A β-strand offers a binder backbone groups that need precisely placed hydrogen-bond partners, flanked by side chains that may be oily, polar or charged. The chemical problem is to satisfy both at once. Here the site is made largely of strands, the target is a secreted protein from Nocardia, and the binder is a 69-residue minibinder.

Target sequence: MASLRRATIGAAAAAFLATGIMTAGAGSARAAEKSCGFEFTWTRPTVLPPQVLARGVAQCTVPPEEHIAVLKLEFRPAGGARWEVAAATPPNHTIPAREARYEVSGPCYAGSWRAVVEIWGSMQGHPFTFSDRSRSVDIPPSKCASRG

Starting binder: EVVRRYRIRLSDDVVVRIVRRRSGSFFQSFELKDKKDRVRIEYDGDDGDDEFVLRVFLNGRQRVKLFLR

Modelled complex:
């Protein structure tokens, strides 16, 4: 490749230019991806008695017009069937210029815990919503008290 | 670390790219041309912990349902 010196690729390599250098015509990169995403910092909520914590990061390749996130901790008591919201951030309107970070904490109780994120906004005039959940962690009564 | 990549075409004008990582999910943008389509992406699961359901909706209509692990 290097043998295809720039001069060759430039002028003299015009025959080769049919592909590599011709990328100049791709200025309309309509396929150029504009995206947002979210990733939990930890696979499961982190248990740091007397608290349970969750964190996450939203990333966008270009700033969206609107991006609102709520990060939650959900709790399910031992033997219980339903997840309930135990802690939540307020709606966070920070636009991920490239990145926005979130954290939520709640009081630690024995039972199951997971993180949930909800995001909504718009990108290039197109509204979107997104939700995801982390894996759960089971906290034994030996680590944190049971909730009555 | 990337576990899976999905490229989902919902219509001629709407393509959703999703990257799943071990710690969560990261979705990528839409190839939208001239329409205010609404895309909703949900990761949902039950008590199993190791099973996730990915649903993708276009304008309120579910278009994709995938079981993930």

All structures and effects on binding here are computed, not measured. Each variant mutates the binder and is compared with the incumbent, the best design so far.

## Variant 1

The mutations are glutamine 28 to arginine, serine 29 to asparagine, aspartate 37 to methionine and glutamate 51 to glutamine. Gln28 and Ser29 rest against target Ser35, Asp37 grazes His126 and Pro127, and Glu51 makes a backbone hydrogen bond with Arg133. Which way does affinity shift?

Downward, by prediction. No reliable complex emerges, so the cause cannot be located.

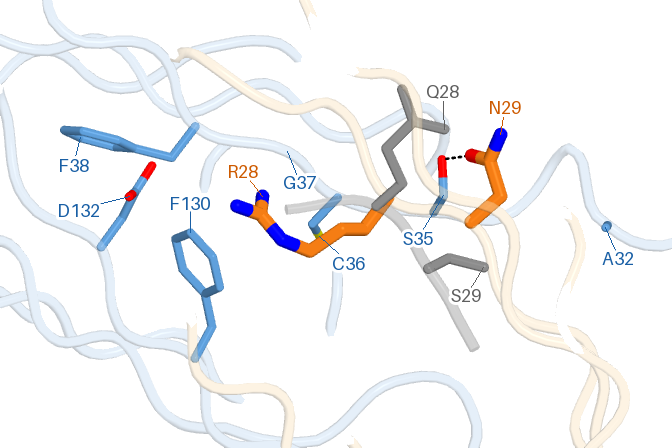
Glutamine 28 to arginine and serine 29 to asparagine near target Ser35, Cys36 and Phe130, with old side chains gray, new ones orange and target residues blue. The close-ups each come from a single predicted structure, whose polar contacts are dashed; only those that persist from model to model count as bonds in the text.

## Variant 2

Arg38 lies against target Pro127, while Ile41 contacts Phe130 and pairs its backbone with Thr129 and Ser131. Do arginine 38 to valine and isoleucine 41 to leucine rate as positive, negative or null?

Negative in the model, with no dependable placement. Leucine branches farther from the backbone than isoleucine and favors strands less, which may matter, though valine could equally be responsible.

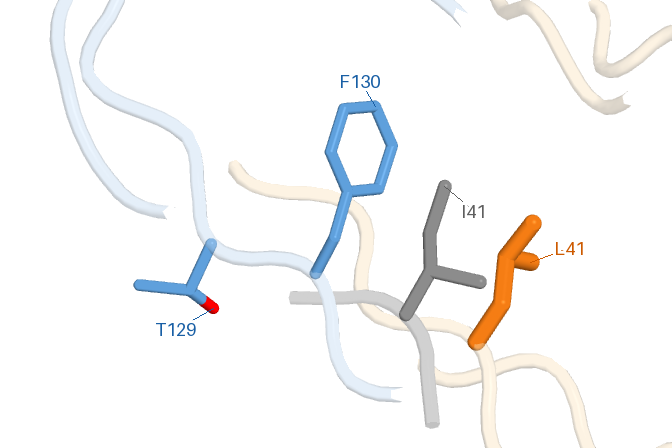
Isoleucine 41 to leucine beside target Thr129 and Phe130.

## Variant 3

Gln28 contacts target Ser35, Leu32 contacts His126, Gly45 brushes Arg133, and Glu51 makes a backbone hydrogen bond with Arg133. What are glutamine 28 to phenylalanine, leucine 32 to glycine, glycine 45 to proline and glutamate 51 to arginine likely to do?

They greatly enhance predicted binding, and this becomes the incumbent. The binder shifts, and Phe28 nestles among target Cys36, Met123, Phe128 and Phe130 while pairing its backbone with Cys36. Pro45 rests on Arg133, whereas Gly32 and Arg51 make only glancing contact. Burying a ring among nonpolar side chains is a plausible explanation, though no mutation is isolated.

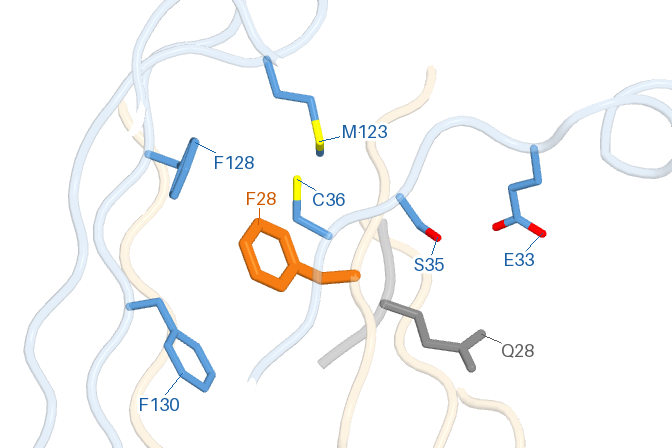
Glutamine 28 to phenylalanine among target Cys36, Met123, Phe128 and Phe130.

## Variant 4

In the new incumbent, Arg38 still meets target Pro127, and Ile41 still meets Thr129, Phe130 and Ser131. How does affinity change with arginine 38 to valine and isoleucine 41 to leucine here?

Predicted affinity falls sharply, and the docking is uncertain. The pair is unfavorable in both backgrounds, suggesting that at least one of the original side chains matters.

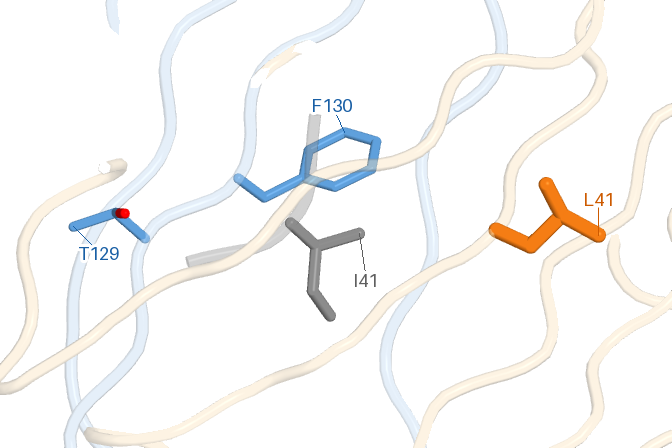
Isoleucine 41 to leucine, overlaid on the incumbent's pose beside target Thr129 and Phe130.

## Variant 5

The mutations are phenylalanine 27 to leucine, phenylalanines 28 and 30 to tyrosine, and lysine 35 to leucine. Phe27 covers target Ser35 through Gly37 and Gln59, Phe28 occupies the nonpolar patch, Phe30 contacts Met123, His126 and Phe128, and Lys35 meets Gln124 through His126. Which way does affinity move?

Steeply downward, the model predicts, without settling on an arrangement. Burying tyrosine hydroxyls may be costly, but the two leucines could also contribute.

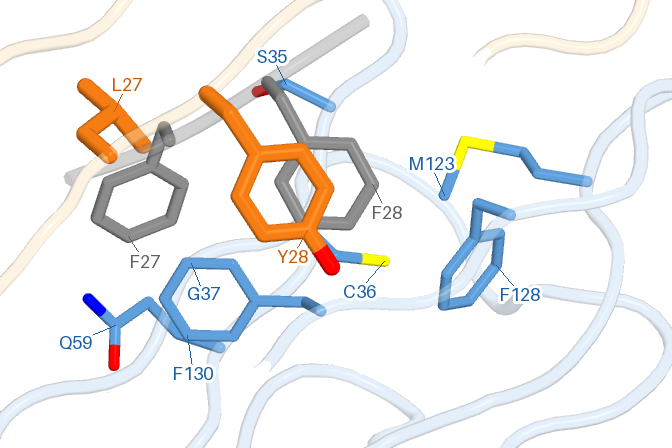
Phenylalanine 28 to tyrosine and phenylalanine 27 to leucine near target Cys36, Gln59, Met123 and Phe130.

## Variant 6

Asp34 makes a backbone hydrogen bond with target His126, while Tyr43 lies on Phe130 and Asp132 and pairs with Ser131. How do aspartate 34 to alanine and tyrosine 43 to lysine rate?

Strongly positive by prediction, and both are carried forward. As the binder shifts, Lys43 forms a salt bridge with target Asp132 and extends its backbone pairing to Arg133. Ala34 only skims His126. The gain could come from the charge pair, the longer pairing or removal of the loop's aspartate.

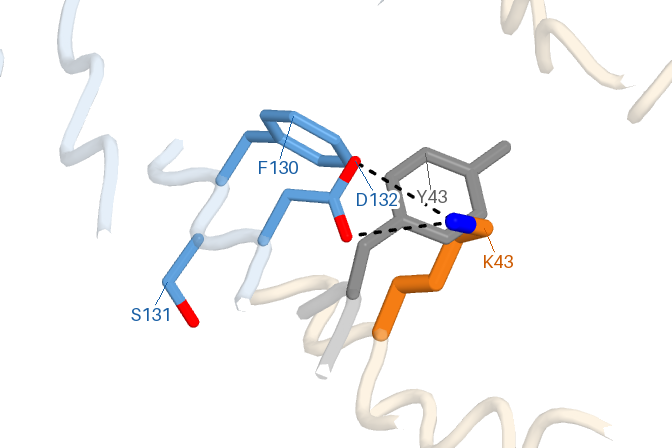
Tyrosine 43 to lysine beside target Phe130, Ser131 and Asp132.

## Variant 7

Ser23 hydrogen-bonds to target Glu39, Asp37 and Glu42 graze Pro127 and Ser131 respectively, and Phe52 has no steady contact. What might serine 23 to valine, aspartate 37 to tryptophan, glutamate 42 to glutamine and phenylalanine 52 to asparagine do?

They greatly diminish predicted binding, leaving no trustworthy complex. Valine cannot supply serine's hydroxyl to Glu39, which is one possible cause among several.

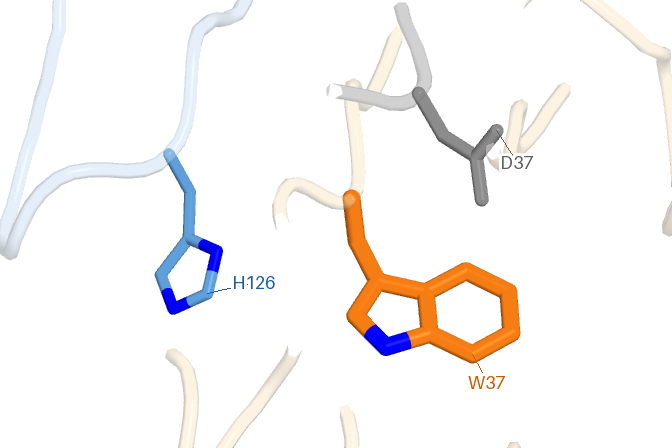
Aspartate 37 to tryptophan near target His126.

## Variant 8

Arg5 and Arg7 have no steady target contacts, while Glu31 and Asp37 brush target His126 and Pro127 respectively. What follows from arginine 5 to lysine, arginine 7 to isoleucine, glutamate 31 to tyrosine and aspartate 37 to threonine?

Predicted affinity falls sharply. The new side chains make faint contact at most, but the binder shifts, and target Arg133 loses its pairing with Lys43 and its salt bridge with Asp44. The contacts do not reveal which mutation causes this.

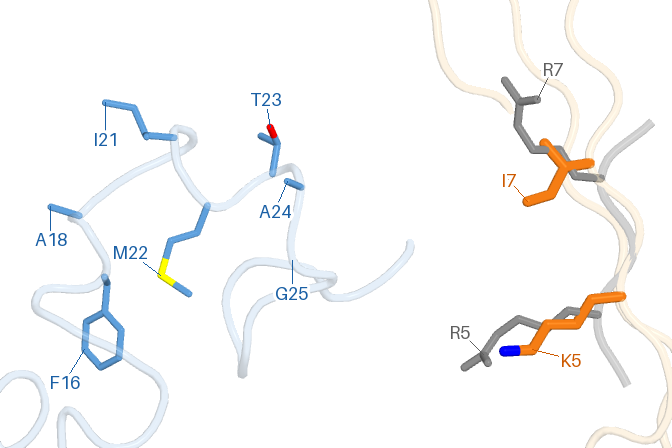
Arginine 5 to lysine and arginine 7 to isoleucine near target Phe16, Ile21 and Met22.

## Variant 9

Phe28 fills the target's nonpolar patch, and Ile41 meets the same patch at Phe130. Which way do phenylalanine 28 to alanine and isoleucine 41 to alanine send affinity?

Far downward, by prediction. In a shifted complex, Ala28 scarcely reaches target Cys36, and Ala41 keeps its backbone hydrogen bonds but loses Phe130. Pairing at position 41 apparently cannot make up for the missing nonpolar bulk.

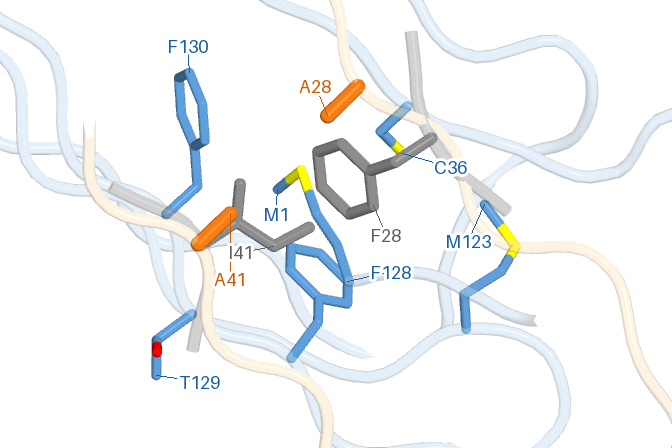
Phenylalanine 28 and isoleucine 41 to alanine near target Cys36, Met123, Phe128 and Phe130.

## Variant 10

Phe26 skims target Cys36 through Phe38, while Lys43 forms a salt bridge with Asp132 and pairs with Ser131 and Arg133. Are phenylalanine 26 to leucine and lysine 43 to tyrosine positive, negative or null?

Positive in the model, giving a new incumbent. Leu26 additionally brushes target Phe130, and Tyr43 retains the backbone pairing without the salt bridge. That charge pair therefore seems dispensable, although these small contact changes do not explain the gain.

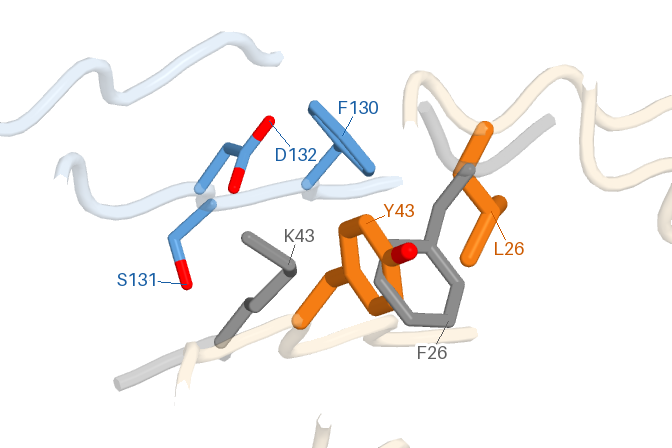
Lysine 43 to tyrosine and phenylalanine 26 to leucine, with target Phe130, Ser131 and Asp132.

## Variant 11

Phe30 contacts target Met123, His126 and Phe128 and makes a backbone hydrogen bond with Gln124, while Gln62 has no steady partner. What are phenylalanine 30 to methionine and glutamine 62 to glutamate likely to do?

Little, by prediction, so the incumbent stays. Despite a shift, Met30 packs against the same residues, without the hydrogen bond, and Glu62 remains unengaged. A flexible nonpolar chain seems able to replace this ring.

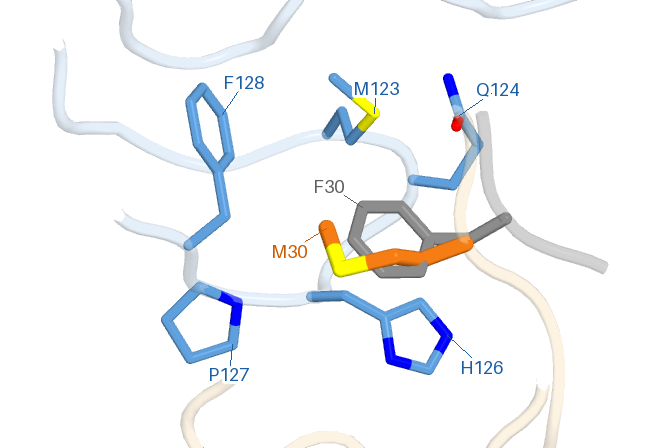
Phenylalanine 30 to methionine beside target Met123, His126 and Phe128.

## Variant 12

Neither Arg4 nor Lys65 touches the target steadily. How does affinity respond to arginine 4 to glutamate and lysine 65 to methionine?

Predicted affinity holds about steady, and neither is kept. Glu4 grazes target Ser3 and Leu4, and Met65 rests on Phe16. These contacts lie outside the paired strands and apparently add little.

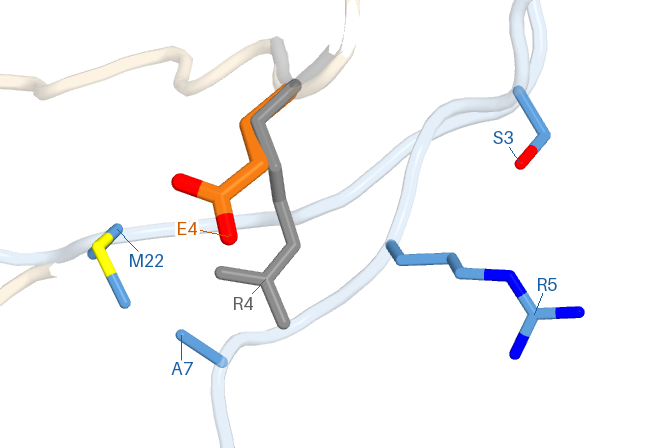
Arginine 4 to glutamate near target Ser3, Arg5 and Met22.

## Variant 13

The mutations are phenylalanine 28 to aspartate, lysine 36 to asparagine, valine 53 to isoleucine and glutamine 62 to glutamate. Phe28 sits in the nonpolar patch, Lys36 brushes target Pro127, and the others lack steady contacts. Which way does affinity go?

Sharply downward in the prediction, with no credible docking. Asp28 is the leading suspect, since a carboxylate would shed water to enter nonpolar surroundings.

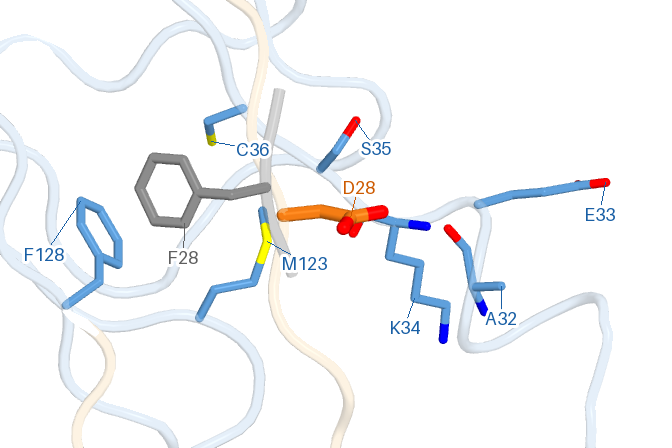
Phenylalanine 28 to aspartate near target Cys36, Met123 and Phe128.

## Variant 14

Arg4 is unengaged, Ala34 contacts target Gly125, Lys36 skims Pro127, and Ile41 lies on Phe130. How do arginine 4 to glutamate, alanine 34 to aspartate, lysine 36 to asparagine and isoleucine 41 to valine rate?

Strongly negative by prediction, and the binder's position is unresolved. Glu4 was tolerated earlier, so suspicion falls on the loop mutations and on valine's shorter reach toward Phe130.

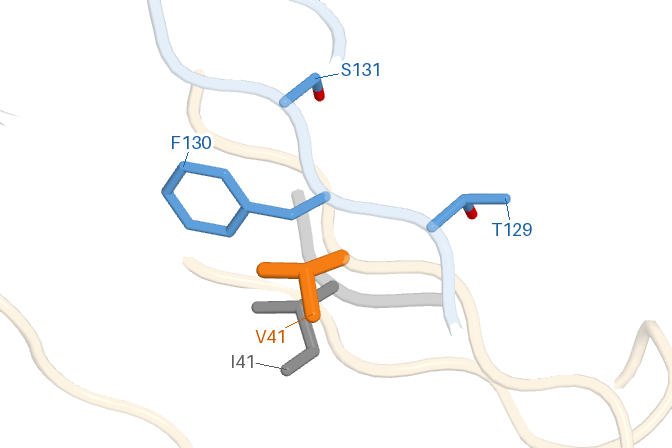
Isoleucine 41 to valine, overlaid on the incumbent's pose beside target Thr129, Phe130 and Ser131.

## Variant 15

Glu42 grazes target Ser131, and Pro45 rests against Arg133 and Arg135. What might glutamate 42 to arginine and proline 45 to glutamine do?

They diminish predicted binding. The binder shifts, and Gln45 hydrogen-bonds to target Asp132 and pairs with Arg133, but Arg42 brings positive charge close to Arg133. Repulsion, or the loss of proline's rigidity, may outweigh the new bonds.

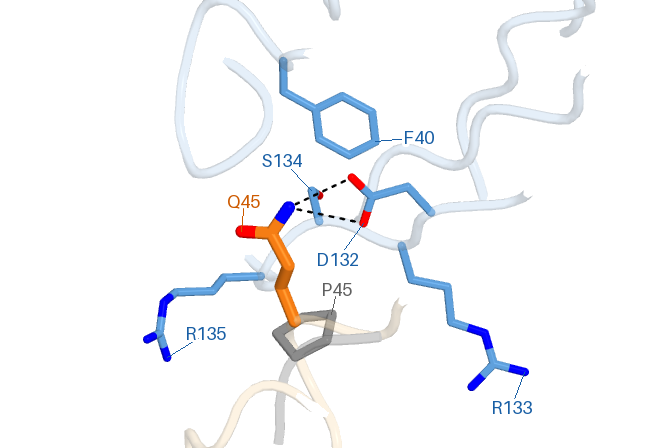
Proline 45 to glutamine beside target Asp132, Arg133, Ser134 and Arg135.

## Variant 16

Tyr6 has no steady contact, while Phe27 covers target Ser35 through Gly37 and Gln59. How does affinity change with tyrosine 6 to proline and phenylalanine 27 to serine?

Predicted affinity falls. Ser27 only skims target Cys36 and Gly37, and Pro6 remains unengaged. Serine probably covers too little surface, though proline may also disturb the binder's first strand.

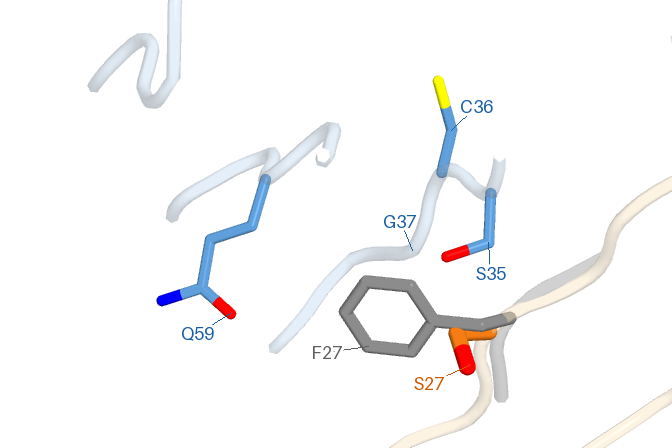
Phenylalanine 27 to serine near target Ser35, Cys36, Gly37 and Gln59.

## Variant 17

Arg5 is unengaged, Ala34 contacts target Gly125, Arg38 contacts Pro127, and Arg63 brushes Ile9. Which way do arginine 5 to isoleucine, alanine 34 to threonine, arginine 38 to isoleucine and arginine 63 to tryptophan move affinity?

Downward, by prediction. Thr34 and Ile38 keep their predecessors' partners, while Ile5 and Trp63 gain only glancing contacts. The binder shifts, and its Lys33 and Lys35 lose target His126, which may contribute, but the cause is unclear.

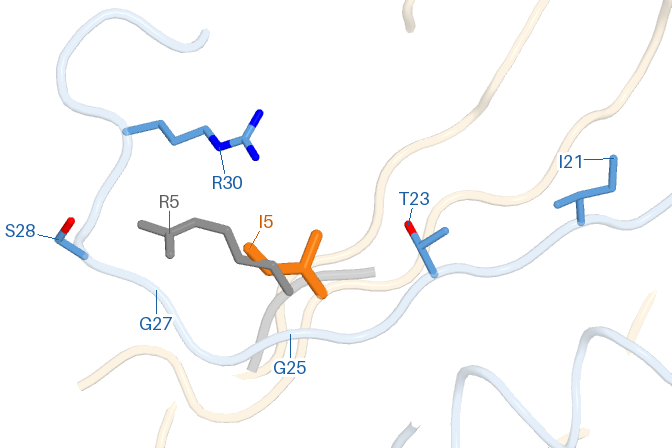
Arginine 5 to isoleucine near target Ile21, Thr23 and Gly25.

## Variant 18

Phe28 occupies the nonpolar patch, Gly32 grazes target His126, and Gln62 and Lys65 lack steady partners. How do phenylalanine 28 to aspartate, glycine 32 to serine, glutamine 62 to glutamate and lysine 65 to arginine rate?

Strongly negative in the model, which finds no convincing complex. This variant shares Asp28 and Glu62 with variant 13, and Glu62 was tolerated in variant 11, again implicating charge in place of the ring.

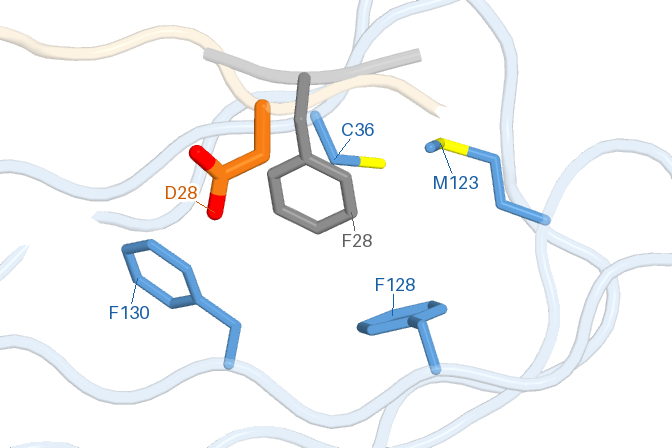
Phenylalanine 28 to aspartate, overlaid on the incumbent's pose among target Cys36, Met123, Phe128 and Phe130.

## What this target wants

The best design overall is variant 10, with a confidently modelled interface and predicted binding far better than the start. It carries Leu26, Phe28, Gly32, Ala34, Pro45 and Arg51, with Tyr43 restored.

Final binder: EVVRRYRIRLSDDVVVRIVRRRSGSLFFSFEGKAKKDRVRIEYDPDDGDDRFVLRVFLNGRQRVKLFLR

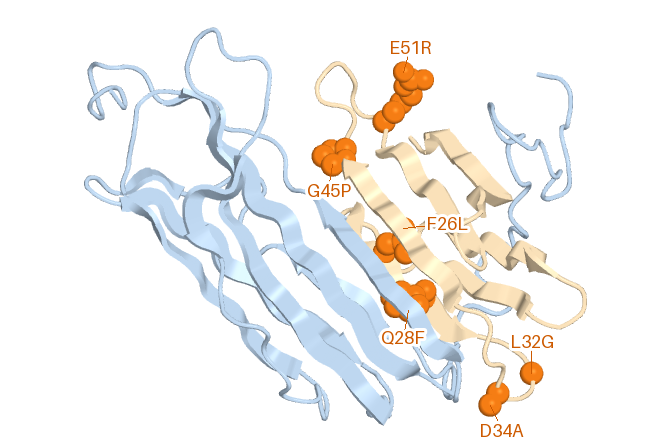
The final complex, with the target pale blue, the binder pale orange and side chains that differ from the start as orange spheres.

The predictions favor backbone pairing on both sides of a nonpolar patch. Binder positions 39, 41 and 43 pair along target Pro127 to Arg133, and position 28 pairs with Cys36. Between these strands, they favor binder Phe28 against target Cys36, Met123, Phe128 and Phe130, with binder Ile41 also on Phe130. Position 27 appears to want a broad ring, while position 30 accepts phenylalanine or methionine, and position 43 tyrosine or lysine.

At the margins, the favored design sets binder Ser23 against target Glu39, Ala34 against Gly125, Arg38 against Pro127, and Asp44 and Pro45 against Arg133. The predictions discourage small, polar or charged residues at 28, replacements for Ile41, and added positive charge near target Arg133, although each of these is inferred from mutations made in combination.